The target was a PqqD family protein from Bacillus.

Target sequence: MDISVNKDVIVYEENNEIILVNMIKNNFYALDHTGSEIWKKIELLSEVTKIIDSIFQEFDGEREVIKNEIMDFIFNLEKAGVIEIDK

Starting nanobody (VHH), numbered sequentially along the chain: EVQLVESGGGVVQPGRSLRLSCAASGFTISSYSMHWVRQAPGKGLEWIGNIDTGGNTNYNPSLKSLVTISRDDSTNTLYLQMNSLRAEDTAIYYCARVEFGMSIDSGSADSWGKGTLVTVSS

Folding the sequences together gives this model.
């Protein structure tokens, strides 16, 4: 499962806060610290399993719980038009 | 019930300063990350900056030297100070409320003002 950032999205970053602006929908999304860390992994790794593995190494918790939270985050970004998921 | 009303826009000359206000009702602004955004004619949305619940400000790097965001908790009002205004600062300016503390989901603007027009023209 591969992820690409929608080309119509501008990314602003300041002090570990990330703001995602969708130029076509004229909406924006603000990520908190945790969401910003996951976003950086999305930009770097672009593959869902690699993202989950990387996050699991850095965060405390059960792997299946972490996986479900990351998948929910990814699906919400897709629903918002921020990313595209390639199956 | 939740309402955001921007004001202070108008026609100003280049080089001048202008302060915009965003009056909030139905919620307490210090409980949310409050943002300013703008949209110039024929352009996409541009993020200006925010002030978070702790009073920390973050700015679009391209605007950081020209703008200051503040809030007055006693009047429940958000402010945007803009200095050295240029023609390219002509835009509709909006304030928006964002709630952090959702799970790992992204925060989003769930309330959006109607905007105030700033026209920088000689």
């Amino acid at each position: 499962m591969d992820i690409s950032v929608n080309k119509d999205v501008i990314v602003y970053e300041e002090n570990n806060e990330i703001i995602l602006v969708n130029m076509i929908k004229n909406n924006f999304y603000a990520l908190d610290h945790t969401g910003s860390e996951i976003w950086k992994k999305i930009e770097l790794l672009s593959e869902v399993t690699k993202i989950i593995d990387s996050i699991f190494q850095e965060f405390d918790g059960e792997r299946e719980v972490i996986k479900n939270e990351i998948m929910d985050f990814i699906f919400n970004l897709e629903k918002a038009g921020v990313i595209e998921i390639d199956k | 019930e939740v309402q955001l009303v921007e004001s202070g826009g108008g026609v100003v000359q280049p080089g001048r300063s202008l302060r915009l206000s965003c009056a909030a009702s139905g919620f307490t602004i210090s409980s949310y990350s409050m943002h300013w955004v703008r949209q110039a004619p024929g352009k996409g949305l541009e993020w200006i900056g925010n002030i978070d619940t702790g009073g920390n400000t973050n700015y679009n790097p391209s605007l950081k030297s020209l703008v200051t965001i503040s809030r007055d908790d006693s009047t429940n009002t958000l402010y945007l100070q803009m200095n050295s205004l240029r023609a390219e600062d002509t835009a509709i300016y909006y304030c928006a409320r964002v709630e952090f503390g959702m799970s790992i989901d992204s925060g989003s603007a769930d309330s959006w003002g109607k905007g105030t027009l700033v026209t920088v023209s000689s």

Every structure and binding outcome described here was predicted by computation, and none was measured.

Round 1 made two edits in the binder's CDR3, F100->D and G107->D, and together they were predicted to leave binding about the same. F100 had rested against target residues A30, L31 and D32, whereas D100 found no steady partner. Position 107 went the other way, from no lasting contact to a hydrogen bond with target N27, and binder I104 settled against target Y29 and L77. The gains may have offset the loss, though the pair could not show what either edit did alone. The starting design remained the template, the running best on which each new edit was made.

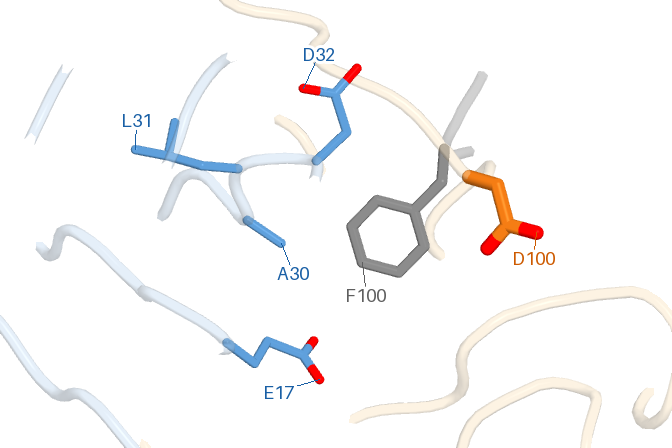
F100->D near target E17, A30, L31 and D32, with the old side chain in gray, the new one in orange and target residues in blue. In every panel, a dashed line is a polar contact in that particular model; the text follows the consensus of the predictions, so the two can differ.

Round 2 tried S106->L in CDR3, and the modelled interaction got much stronger. The serine had made no steady contact, but the leucine lay against Y29 on a target strand and F73, N76 and L77 on a target helix. A larger nonpolar side chain probably suited this mostly aromatic and aliphatic patch because it could bury surface that serine left open. Next door, binder D105 gained a backbone-to-backbone hydrogen bond with target D32, although this also brought their negative charges close. Farther away, binder K64 added packing against target E14. The design with L106 became the template.

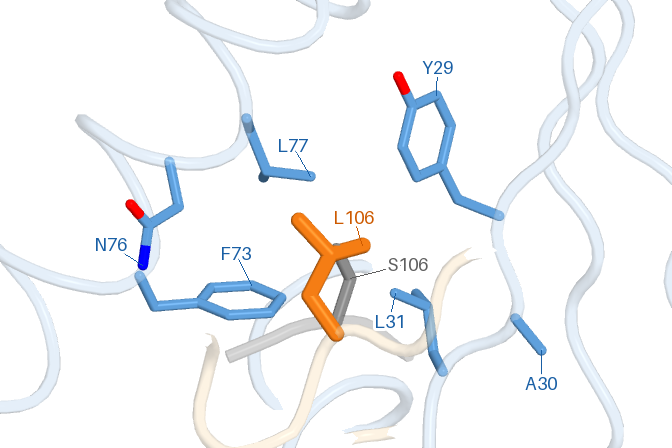
S106->L with target Y29, A30, L31, F73, N76 and L77.

Round 3 made G107->D on its own, which was predicted to impair binding severely. In the new template, the backbone of G107 was hydrogen-bonded to that of target A30. Aspartate held no steady contact, and the binder shifted on the target, losing the backbone bond from D105 to target D32 and the packing of L45 and K64 against target V21 and E14. Glycine has no side chain and can adopt unusual backbone angles, which may have let the loop lie close to the target strand. That would also fit round 1, where the same edit came in a design with no such bond to lose. The template kept G107.

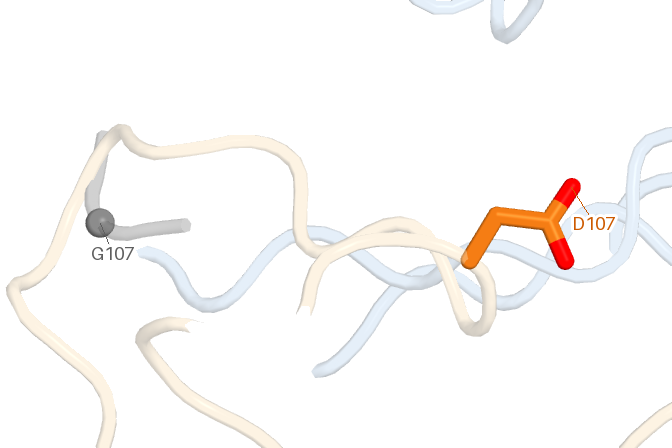
G107->D, with the old binder laid onto the new pose.

In round 4, the CDR2 edit N58->D was predicted to weaken binding. The asparagine had touched target E14 and E17 and formed a hydrogen bond with N15. Aspartate, nearly the same shape but negatively charged, stayed against E14 and lost the other contacts. Repulsion from this acidic stretch and the loss of the amide's hydrogen-bond donor were the likely causes. Elsewhere, binder W47 picked up target F28 while binder D105 let go of target G35. The edit was dropped.

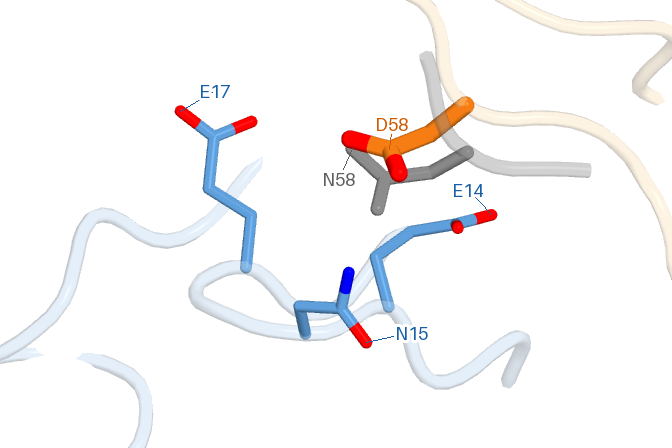
N58->D beside target E14, N15 and E17.

Round 5 introduced D105->F in CDR3, an edit predicted to stabilize the complex. The aspartate had sat against target D32, T34, G35 and F73, with its charge close to that of D32. Phenylalanine preserved this packing and the backbone hydrogen bond to D32, and it also reached target I38 and E69. The ring probably filled the space between the target's helices more fully, and removing the like charge may have helped as well. F105 joined L106 in the template.

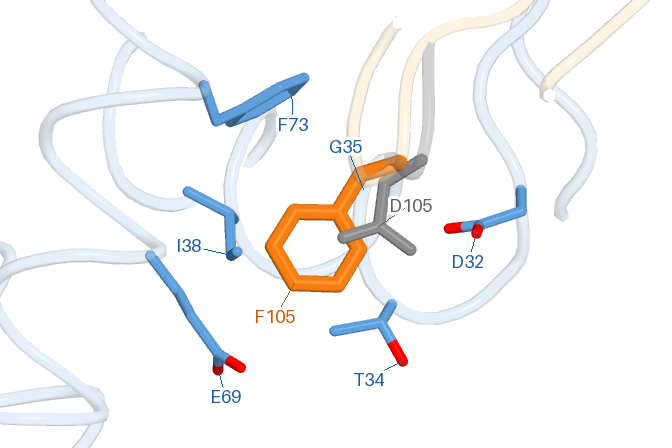
D105->F among target D32, T34, G35, I38, E69 and F73.

Round 6 paired H35->T in CDR1 with A109->Y in CDR3, and the combination was predicted to be very harmful. Both original residues had leaned on target F28. After the edits the binder could not be placed on the target with confidence, so there were no reliable new contacts to read. Tyrosine may have crowded F28, or threonine may have left a gap beside it, but the two effects could not be separated. Neither edit was kept.

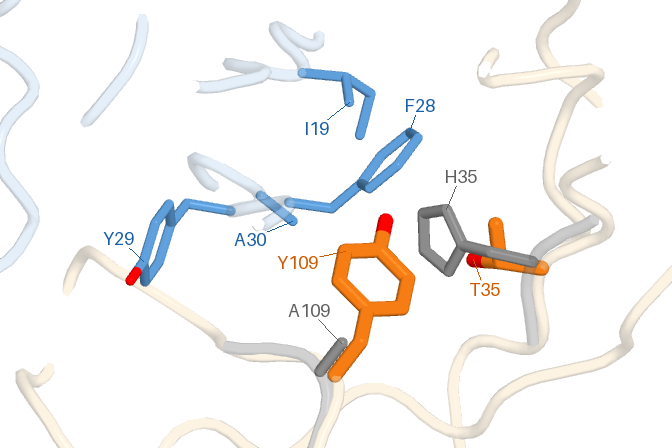
H35->T and A109->Y with target I19, F28, Y29 and A30.

Round 7 combined N58->F in CDR2 with G107->P in CDR3, and the modelled interaction got far weaker. In the template, N58 had touched target E14 and hydrogen-bonded to N15 and E17, while G107 had bonded to the backbone of target A30. The edited binder had no dependable binding position. A phenyl ring cannot replace an amide's hydrogen bonds, and proline restricts the backbone and lacks its NH, so either edit could have been responsible. The template stayed as it was.

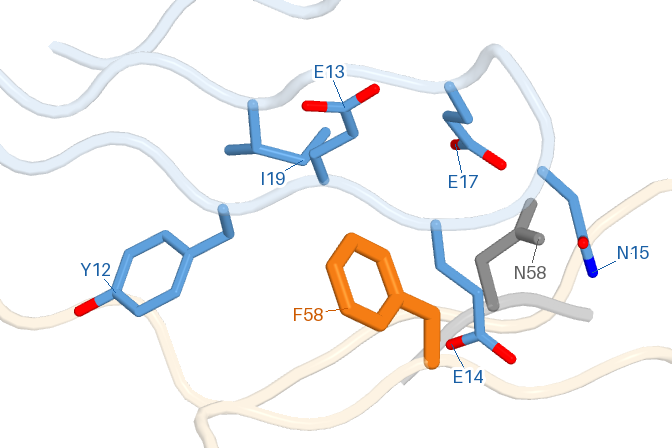
N58->F near target Y12, E13, E14, N15, E17 and I19.

In round 8, the CDR3 edits F100->P and F105->D were predicted to destabilize the complex greatly. P100 held none of the contacts that F100 had made with target A30, L31 and D32. D105 only grazed target D32 and F73, without the backbone bond or the ring's broad contact with the helices. Binder L106 also came off target F73, and framework L45 lost its backbone hydrogen bond to target N26 and its contact with F28. Undoing round 5 plausibly explained part of the decline, and proline may have added to it by distorting the loop. Both phenylalanines stayed in the template.

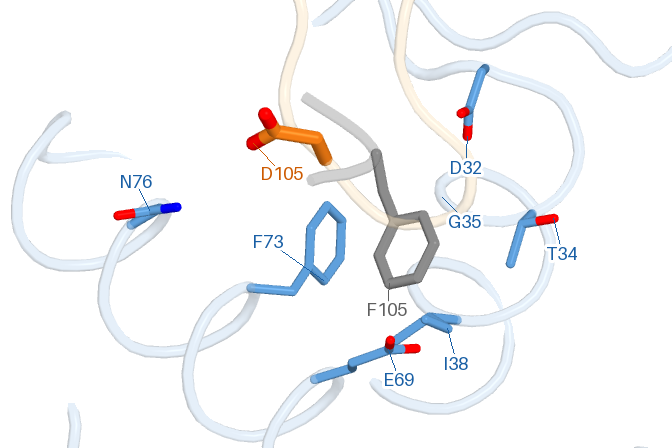
F105->D with target D32, T34, G35, I38, E69, F73 and N76.

Round 9 made S103->E and A109->V, both in CDR3, and the pair was predicted to improve binding. E103 still lay against target N76, though without the serine's hydrogen bond, and V109 touched target F28 as alanine had. Binder L45 lost contact with target V21 and F28, and binder L106 with target F73. These changes did not explain the gain. Valine may have covered the F28 ring better, but neither edit was tried alone, so neither could take the credit. Both were carried into the template.

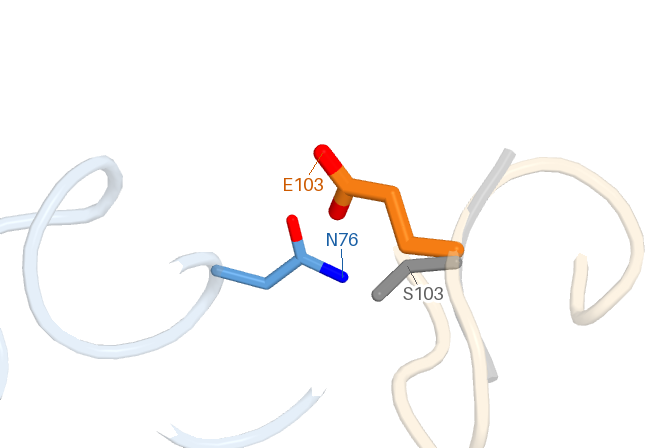
S103->E next to target N76.

Round 10 put two tyrosines into CDR3, V98->Y and I104->Y, which were predicted to weaken binding sharply. V98 had touched only target F28, while Y98 extended to Y29 and A30 and hydrogen-bonded to the A30 backbone. Position 104 moved from target E69, D72 and F73 to D72 and N76. Binder L106 regained target F73 and L77, but binder E103 left target N76, binder F105 left target E69, and G107 lost its backbone bond to A30. One possible reading was that Y98 competed with G107 for A30, so that the new contacts came at the expense of the loop's fit, although Y104 could also have been at fault. The pair was discarded.

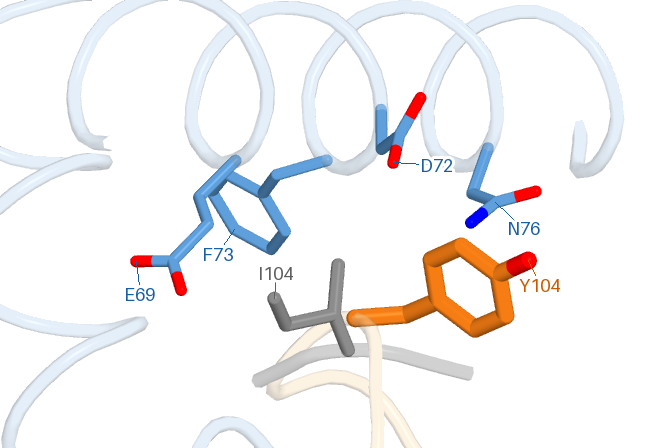
I104->Y alongside target E69, D72, F73 and N76.

With V109->W in round 11, the modelled interaction became much weaker. This CDR3 position touched target F28 both before and after the edit, so the contacts offered no explanation. Tryptophan may simply have been too large for a spot that had accommodated alanine and valine, since binder H35, V37, A96, V98 and W112 already gathered around the same ring. The template retained V109.

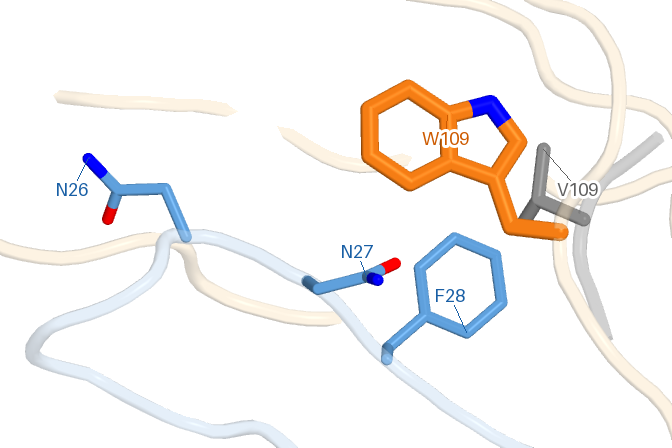
V109->W near target N26, N27 and F28.

Round 12 tested F105->V in CDR3, and it was predicted to be strongly harmful. Valine kept the backbone bond to target D32 and still touched T34, G35 and F73, but it fell short of I38 and E69. Its neighbors loosened too, with binder E103 losing target N76 and binder I104 losing target E69 and D72. Valine and aspartate had both missed I38 and E69, which suggested that the position needed the reach of a ring and that being nonpolar was not enough. F105 stayed.

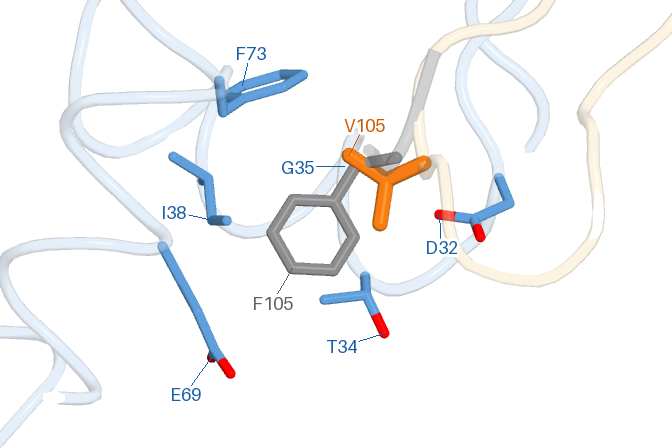
F105->V amid target D32, T34, G35, I38, E69 and F73.

Round 13 made Y59->R in CDR2, with no appreciable change in predicted binding. Tyrosine had only brushed target E14, and arginine did the same. A positive charge might have been expected to suit this acidic region, but no salt bridge formed, probably because the side chain was poorly placed to reach it. The template was unchanged.

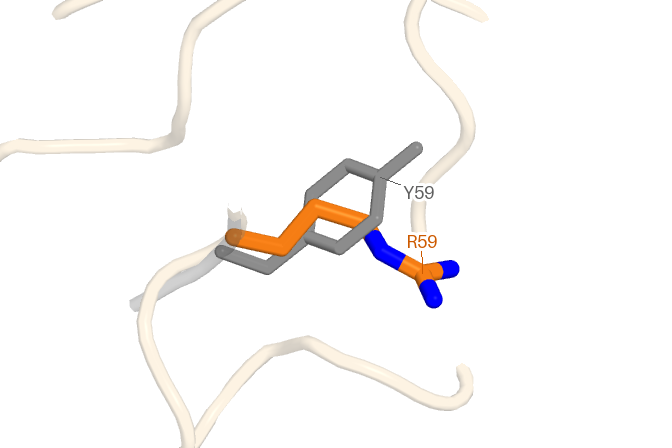
Y59->R, with no target residue close enough to be drawn.

In round 14, the CDR3 edit I104->L was predicted to be harmless but brought no benefit. Isoleucine had lain along the target helix at E69, D72 and F73, whereas leucine kept only E69. An aliphatic side chain of the same size apparently served about as well without reproducing every contact. I104 remained in the template.

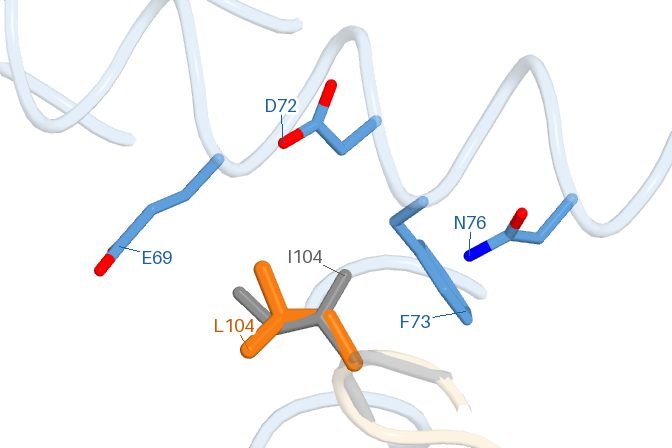
I104->L beside target E69, D72, F73 and N76.

Round 15 tried Y59->N, and the modelled interaction stayed about as strong. Like tyrosine and arginine, asparagine made only glancing contact with target E14. Similar outcomes for aromatic, charged and small polar side chains suggested that this CDR2 position contributed little to the interface. The edit was not carried forward.

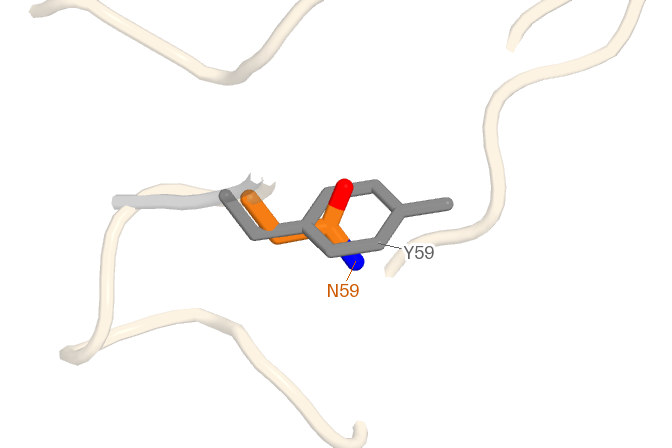
Y59->N in close-up, without any target residue in drawing range.

Round 16 made I104->H in CDR3, which was predicted to impair binding. Histidine gave up the isoleucine's contacts with target E69 and D72 and scarcely reached F73. Binder F105 also lost target E69, although binder L106 gained target L77. Given that leucine had been tolerated, the flatter and more polar histidine probably sat less well against the helix than an aliphatic side chain did. The template again kept I104.

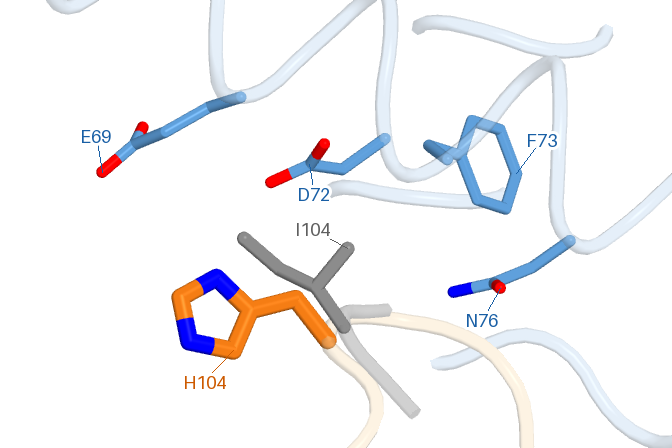
I104->H with target E69, D72, F73 and N76.

Round 17 changed adjacent CDR3 residues with S108->W and V109->I, and together they were predicted to destabilize the complex markedly. Position 108 still rested on target Y29 and position 109 on target F28, and binder E103 even gained a hydrogen bond to target N76. The contacts therefore did not account for the outcome. Extra bulk where the loop ran close to the target strand was a possible cause, but it could not be assigned to either edit. Both were dropped.

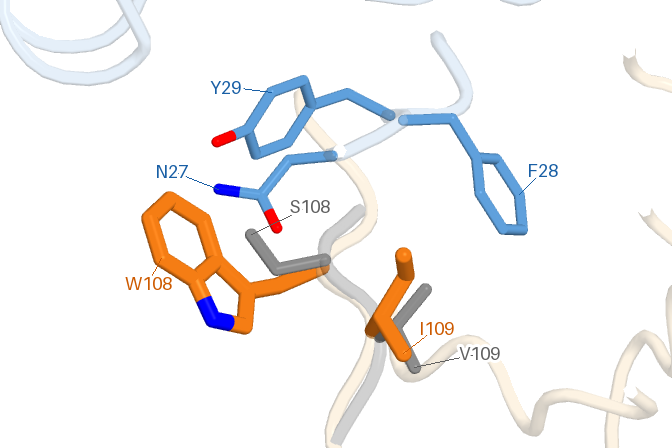
S108->W and V109->I near target N27, F28 and Y29.

In round 18, F105->Y was predicted to be about neutral for binding. Tyrosine kept the backbone bond to target D32 and all of the phenylalanine's packing, including I38 and E69, and it added a hydrogen bond to E69. That bond may have done little more than repay the cost of taking the polar groups out of water. The result supported the idea that the aromatic ring was what mattered at this CDR3 position. The template kept F105.

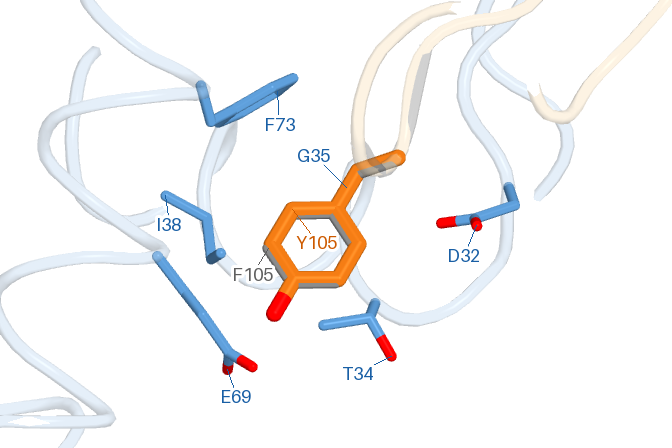
F105->Y among target D32, T34, G35, I38, E69 and F73.

The best design overall was the template from round 9, carrying S103->E, D105->F, S106->L and A109->V. It was predicted to bind far more strongly than the starting nanobody, and its interface was modelled with confidence.

Final sequence: EVQLVESGGGVVQPGRSLRLSCAASGFTISSYSMHWVRQAPGKGLEWIGNIDTGGNTNYNPSLKSLVTISRDDSTNTLYLQMNSLRAEDTAIYYCARVEFGMEIFLGSVDSWGKGTLVTVSS

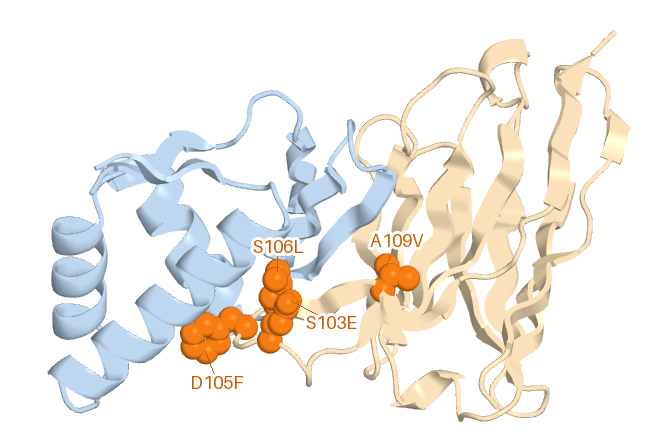
The whole final complex, with the target in pale blue, the binder in pale orange and the side chains that differ from the start as orange spheres.

Against this target, the predictions favored a CDR3 that combined nonpolar packing with backbone hydrogen bonds. The clearest preferences were leucine at binder position 106, beside target Y29 and N76, and phenylalanine or tyrosine at 105, reaching target I38 and E69 while its backbone bonded to D32. With L106 in place, glycine was favored at 107, where it paired with the backbone of target A30, and isoleucine or leucine suited 104. Target F28 was held by binder H35, V37, A96, V98, W112 and a compact residue at 109, where valine was predicted to help in combination with E103. Binder F100 covered target A30 to D32, framework L45 and W47 extended the contact across the target's strands, and a neutral amide at 58 suited the acidic region around target E14, while 59 mattered little.

The predictions disfavored aspartate at binder positions 58 and 105 near the target's own acids, aspartate at 107 once the backbone bond had formed, valine at 105, histidine at 104 and tryptophan at 109. They also went against the paired edits that put proline into CDR3 or large aromatic side chains beside target F28 and Y29, although those rounds did not isolate a single cause.